Researcher: The target is a bacterial alpha/beta hydrolase, with this sequence: MNGGSIPYLSNITIPTLDLYGTEDIDPVLTTVNQRQAASSHNTRYSQKQIKGDHFFNDQNELLTQTVGDWLK

The starting nanobody, numbered sequentially along the chain, is: QVQLQESGGGLVQPGGSLRLSCAASGLTSSHTNIGWFRQAPGKEREFVAMILWSGDSTDYADSVKGRFTISRDNGKNTVYLQMDSLKPEDTAVYYCAALGLSRGTILLTSDSLSWGQGTQVTVSS

Modelled complex:
């Protein structure tokens, strides 16, 4: 999943938000730097960590506000 | 495949109200956010409001906060935008959009939005 997204990230320049949780799964947490490096060409890439697990259970308000801020 | 159909647009005087509807079909639990956007002539499409599909969380653009209310029908796959105290600057084509979210890493791109066809709102005296 997360290593699988690296080839995709390296090939896009569209606005992109890479959002992950503080209690996310290990494949997400261990590839943070690799995903950012793969996206270094994309000036409209943002990587953001917010409180939550992989599905952001119990974080609906924070998730919604984070996505809304990015869309603004 | 998600399909979205907006309705409820029309011509209204300043200070008036309209309620827009976004009927969603083909939705699965993979869609967690439905949003409203608008595009005035000669301008870029801009964010208006968003609601989490499975919950009550909402967000609004500053320009509409306090005047617009986004809500979801609990028994239907329909999202509403209640627009009160309408102003001429609210004139636009209004679109609803669904974010197709993969929960593996939430990669949100401009291509991950599924769009409806739009409904015209015109606020004019």
């Amino acid at each position: 999943m997360n290593g699988g997204s690296i080839p995709y990230l390296s090939n896009i320049t569209i606005p992109t938000l890479d959002l992950y949780g503080t209690e996310d799964i290990d494949p997400v947490l261990t590839t943070v730097n690799q995903r950012q490096a793969a996206s270094s060409h994309n000036t409209r890439y943002s990587q953001k960590q917010i409180k939550g697990d992989h599905f952001f259970n119990d974080q609906n308000e924070l998730l919604t506000q984070t996505v809304g801020d990015w869309l603004k | 495949q998600v399909q979205l159909q907006e309705s409820g647009g029309g011509l209204v005087q300043p200070g008036g109200s309209l309620r827009l509807s976004c009927a969603a079909s083909g939705l699965t639990s993979s869609h967690t956010n439905i949003g409203w956007f608008r595009q005035a002539p000669g301008k870029e499409r801009e964010f208006v409001a968003m609601i989490l599909w499975s919950g009550d969380s909402t967000d609004y653009a500053d320009s509409v906060k306090g005047r617009f209310t986004i809500s979801r029908d609990n028994g239907k796959n329909t999202v509403y935008l209640q627009m009160d105290s309408l102003k001429p600057e609210d004139t636009a084509v209004y679109y609803c959009a669904a974010l197709g979210l993969s929960r593996g890493t939430i990669l949100l791109t401009s291509d991950s939005l599924s769009w409806g066809q739009g409904t015209q709102v015109t606020v004019s005296s």

Modeller: All structures and changes in binding described here are predictions, not measurements.

Researcher: The first step makes G55V and L107I in the binder. G55, in CDR2, grazes the target's N60, while L107, in CDR3, packs against its Y8, L9 and D18.

Modeller: The pair is predicted to strengthen binding greatly, and the result becomes the parent sequence. V55 packs on N60, I107 keeps only D18, and the binder's S110 now rests on P15. Valine may fill space that glycine left empty, and beta-branched isoleucine may suit a segment running along a target strand, but their effects cannot be separated.

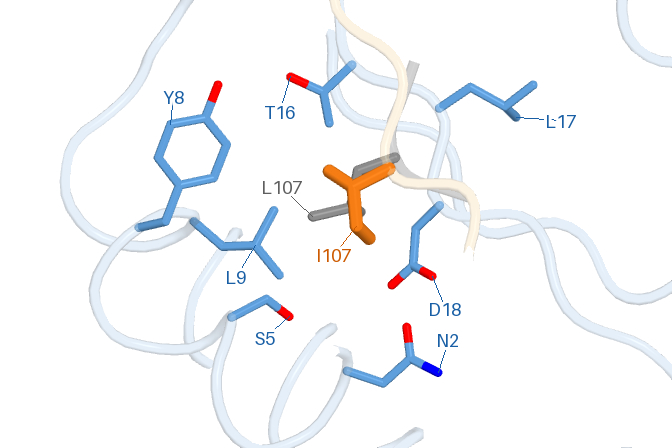
Binder edit L107I near the target's Y8, L9 and D18, with the old side chain gray, the new one orange and target residues blue. Dashes in these pictures mark polar contacts in a single prediction; the text counts only contacts that most of the models share.

Researcher: What about N33I with I106K? N33, in CDR1, has no steady contact. I106 pairs its backbone with the target's L19 and packs on L19 and F56.

Modeller: These are predicted to be helpful, and both join the parent sequence. I33 reaches V67 on a target helix. K106 keeps isoleucine's contacts and adds a hydrogen bond to the H54 backbone, while the binder's S57 gains one to T64. Lysine's long hydrocarbon stem probably does the packing, leaving its tip free to bond.

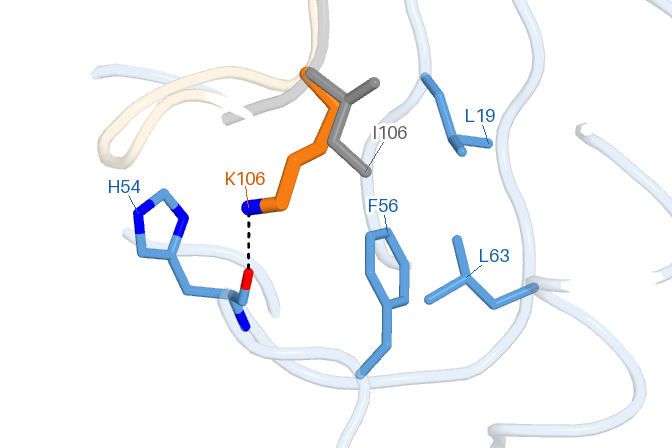
Binder edit I106K beside the target's L19, H54 and F56.

Researcher: Next are L52Y and L108R. L52 lies against the target's N60. L108 makes a backbone hydrogen bond with L17 and packs on L17 and W70.

Modeller: Binding is predicted to weaken sharply, so neither is kept. No reliable bound arrangement emerges, leaving no new contacts to read. A charge in the hydrophobic patch around L17 and W70 is a plausible cause, though the bulkier tyrosine may contribute.

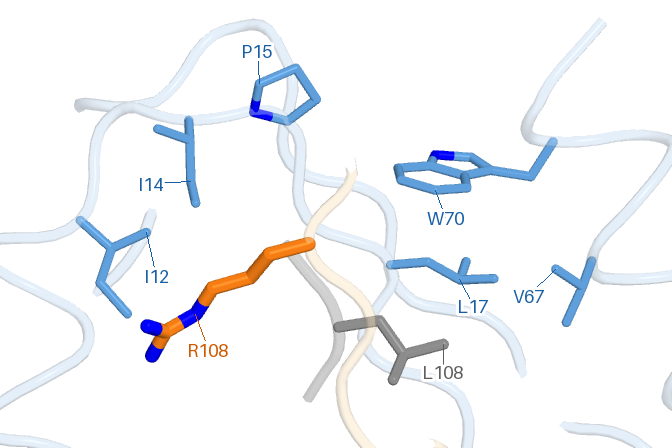
Binder edit L108R with the target's L17, V67 and W70.

Researcher: Suppose we combine S57G, R103L and L108F. S57 hydrogen-bonds to the target's T64 and N60 backbone, R103 packs on F55, and L108 sits against L17 and W70.

Modeller: That is predicted to be harmful, and the parent sequence stays. L103 still meets F55, and F108 keeps leucine's contacts while adding L19, but G57 loses both hydrogen bonds. That loss could explain the result, as could a ring fitting poorly at 108.

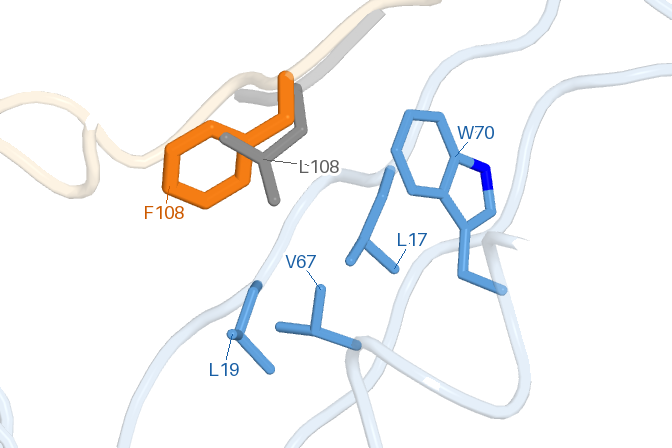
Binder edit L108F among the target's L17, L19, V67 and W70.

Researcher: And L99W with L108R? L99, in CDR3, only brushes the target's V67, while L108 has its L17 and W70 contacts.

Modeller: A large weakening of binding is predicted, again without a trustworthy pose, and both are dropped. Arginine at 108 is common to both such cases, which adds to the suspicion about burying a charge there, although tryptophan could also crowd the interface.

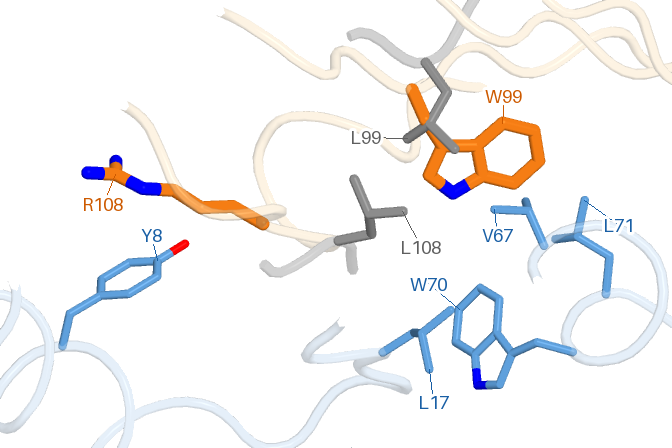
Binder edits L108R and L99W near the target's L17, V67, W70 and L71.

Researcher: This step makes D59R and D111Q. D59, in CDR2, forms a salt bridge with the target's K72 but sits near the like-charged D69. D111 packs on I14.

Modeller: The edits are predicted to weaken binding and are set aside. R59 bridges to D69 and packs on T64, Q65 and G68, but now lies near the positive K72. Q111 still touches I14. Reversing the charge seems merely to exchange one repulsion for another.

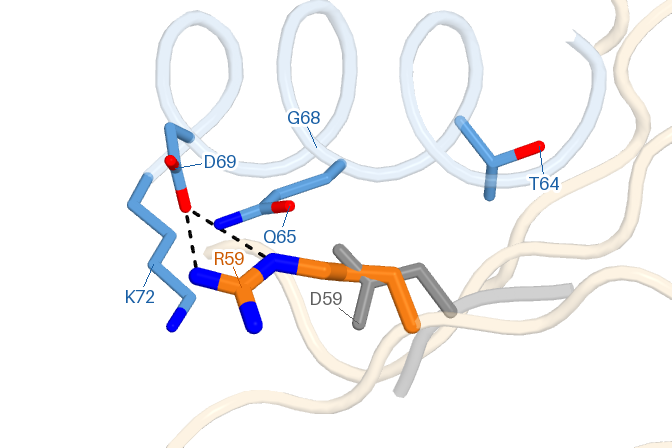
Binder edit D59R beside the target's T64, Q65, G68, D69 and K72.

Researcher: How do T58N and T105Y fare? T58 skims the target's T64, and T105 has no steady partner in the parent sequence.

Modeller: They are predicted to be harmless but bring no gain, so neither is adopted. N58 still only skims T64 and Y105 finds no partner, which suggests these side chains contribute little here.

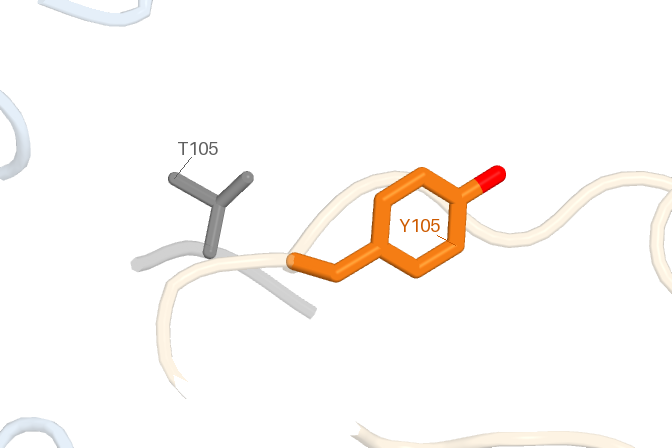
Binder edit T105Y, with the old binder laid onto the new pose and no target residue close enough to draw.

Researcher: Now take D59K and I107L. D59 has its salt bridge to the target's K72, and I107 now packs on L9 and D18.

Modeller: This combination is predicted to be harmful and is not kept. K59 bridges to D69 and hydrogen-bonds to Q65 but, like arginine, sits near K72. L107 adds Y8 and T16, while the binder's T109 loses Y8. Either the charge reversal or the leucine could be responsible, despite their added contacts.

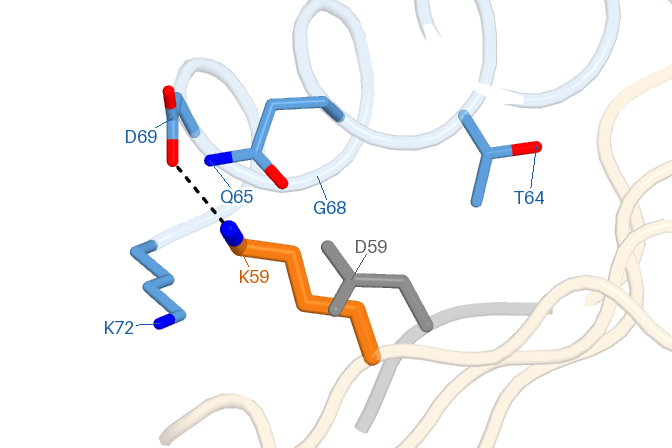
Binder edit D59K near the target's Q65, G68, D69 and K72.

Researcher: What if K106I and I107L restore both starting residues? K106 contacts the target's L19, F56 and H54 backbone, and I107 touches L9 and D18.

Modeller: Weaker binding is predicted, so the parent sequence holds. I106 retains L19 and F56 but cannot make the H54 hydrogen bond. L107 again spreads onto Y8 and T16 as T109 loses Y8. The lysine and isoleucine pair appears preferable, though either could account for the difference.

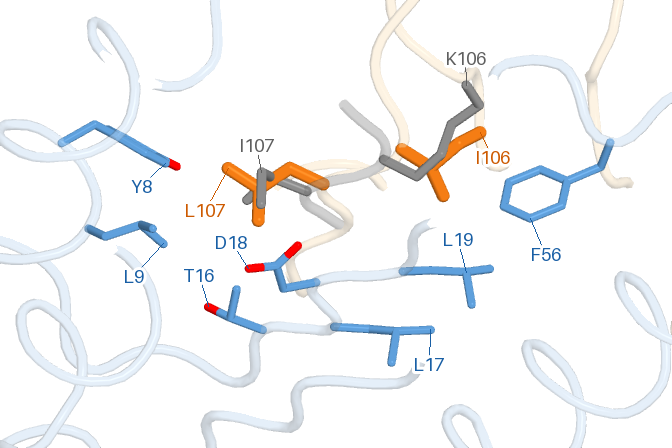
Binder edits K106I and I107L beside the target's Y8, L9, D18, L19 and F56.

Researcher: Consider I33T and S57D. I33 packs on the target's V67, and S57 hydrogen-bonds to N60 and T64.

Modeller: Together they are predicted to weaken binding, and both are discarded. T33 no longer holds V67, and D57 rests on T64 with neither hydrogen bond. Threonine offers less hydrophobic reach, and aspartate cannot donate a hydrogen bond as serine does, so both may cost something.

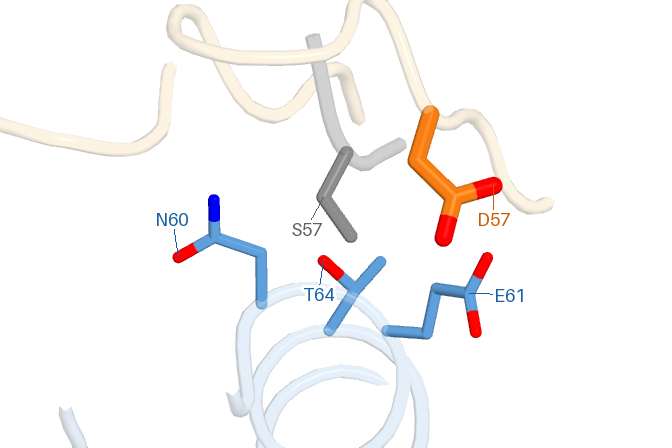
Binder edit S57D with the target's N60, E61 and T64.

Researcher: Then come K106L, T109M and D111Y in CDR3. K106 pairs with the target's L19, T109 packs on Y8, I14 and T16, and D111 touches I14.

Modeller: The set is predicted to be harmful and is not carried forward. L106 leaves L19 for S5 and R35, M109 takes over the L17 backbone bond from L108, and Y111 lands on P15, W70 and L71. The loop appears to slip out of register along the target strand, probably losing more than the new packing repays.

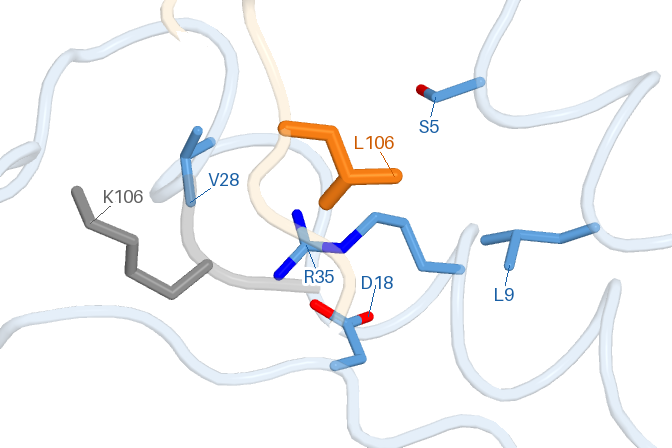
Binder edit K106L near the target's S5 and R35, with the old binder laid onto the new pose.

Researcher: What happens with T58I, L108M and D111T? T58 grazes the target's T64, L108 engages L17 and W70, and D111 packs on I14.

Modeller: Binding is predicted to weaken, leaving the parent sequence unchanged. I58 still just grazes T64, M108 keeps leucine's contacts and adds L19, and T111 almost loses I14. Methionine's flexibility or the looser I14 contact may matter, but the contacts do not settle it.

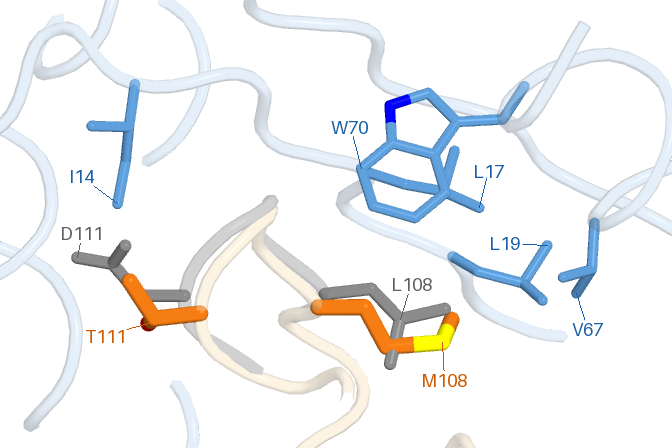
Binder edits L108M and D111T among the target's I14, L17, L19 and W70.

Researcher: Take T109N and S110N. T109 lies on the target's Y8, I14 and T16, while S110 packs on P15 and bonds to its backbone.

Modeller: The prediction is essentially unchanged binding, and neither is retained. N109 hydrogen-bonds to Y8 and T16, and the binder's D111 bonds to Y8. However, N110 gives up P15 and L108 loses W70, so the gains and losses may cancel.

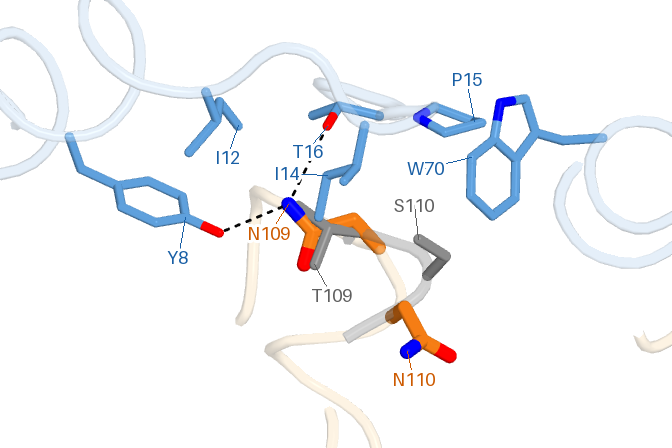
Binder edits T109N and S110N beside the target's Y8, I14, P15 and T16.

Researcher: And T105S, T109Y and S110I? T105 has no steady contact, T109 touches the target's Y8, I14 and T16, and S110 holds P15.

Modeller: These are predicted to strengthen binding, and all three enter the parent sequence. I110 keeps the P15 backbone bond and packs on I14, P15 and W70. Y109 lies on I12 and T16, while S105 brushes N2 and H54. Better hydrophobic coverage is a likely reason, though no single edit can be credited. K106 loses its H54 hydrogen bond, so that bond seems dispensable.

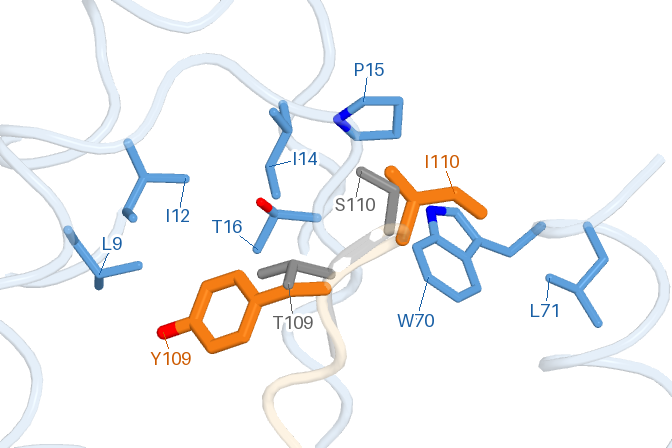
Binder edits T109Y and S110I against the target's I12, I14, P15, T16 and W70.

Researcher: How about V55A, L101D and I107L? V55 packs on the target's N60, L101 on L63, and I107 now on N2, L9 and D18.

Modeller: They are predicted to be very harmful, and none is kept. A55 still meets N60 and L107 exchanges N2 for S5, but D101 loses L63. The binder's R103 also leaves F55, and I110 leaves I14. Replacing a hydrophobic contact with a charge may unsettle CDR3, although the other edits could share the cost.

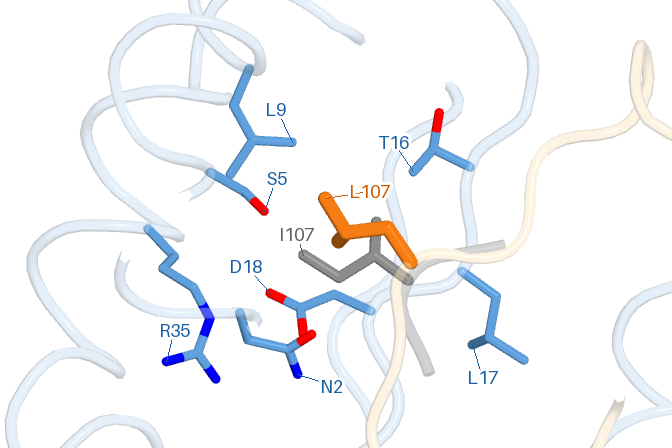
Binder edit I107L near the target's N2, S5, L9 and D18.

Researcher: What of I33V and Y109R? I33 packs on the target's V67, and Y109 on I12 and T16.

Modeller: They are predicted to be harmless, with no real gain, so the parent sequence stands. V33 only brushes V67, while R109 hydrogen-bonds to Y8 and packs on I14. Position 109 seems able to trade packing for polar contacts.

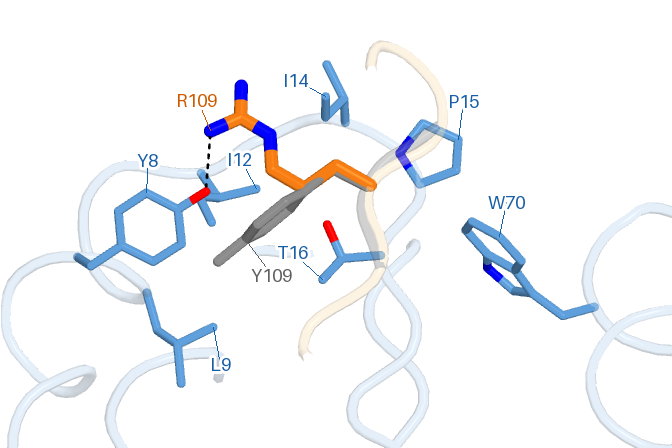
Binder edit Y109R with the target's Y8, I12, I14 and T16.

Researcher: Which design comes out best overall?

Modeller: The one carrying N33I, G55V, T105S, I106K, L107I, T109Y and S110I. It is predicted to bind much more strongly than the start, with moderate confidence in the modelled interface.

Its sequence is: QVQLQESGGGLVQPGGSLRLSCAASGLTSSHTIIGWFRQAPGKEREFVAMILWSVDSTDYADSVKGRFTISRDNGKNTVYLQMDSLKPEDTAVYYCAALGLSRGSKILYIDSLSWGQGTQVTVSS

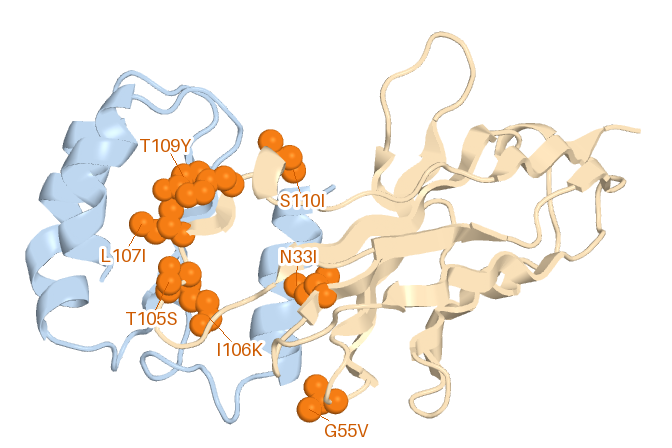
The whole final complex, with the target pale blue, the binder pale orange and side chains that differ from the start as orange spheres.

Researcher: So what does this target want from a binder?

Modeller: The predictions favor a CDR3 held in register along the target strand, with backbone bonds from binder positions 106, 108 and 110 to L19, L17 and P15. The preferred side chains are lysine at 106, isoleucine at 107, leucine at 108 against L17 and W70, and isoleucine at 110 over I14, P15 and W70. Positions 105 and 109 look more tolerant.

Along the target's helical face, they favor hydrophobic residues at 33 for V67, 55 for N60 and 101 for L63, with serine at 57 bonding to T64 and aspartate at 59 pairing with K72. The binder's F37, F47, M50 and Y60 also contact this side but are never varied.

They disfavor a charge at 101 or 108, a positive residue at 59, loss of the hydroxyl at 57, and edits that shift the CDR3 register. Every step combines edits, so these preferences for individual positions remain inferences.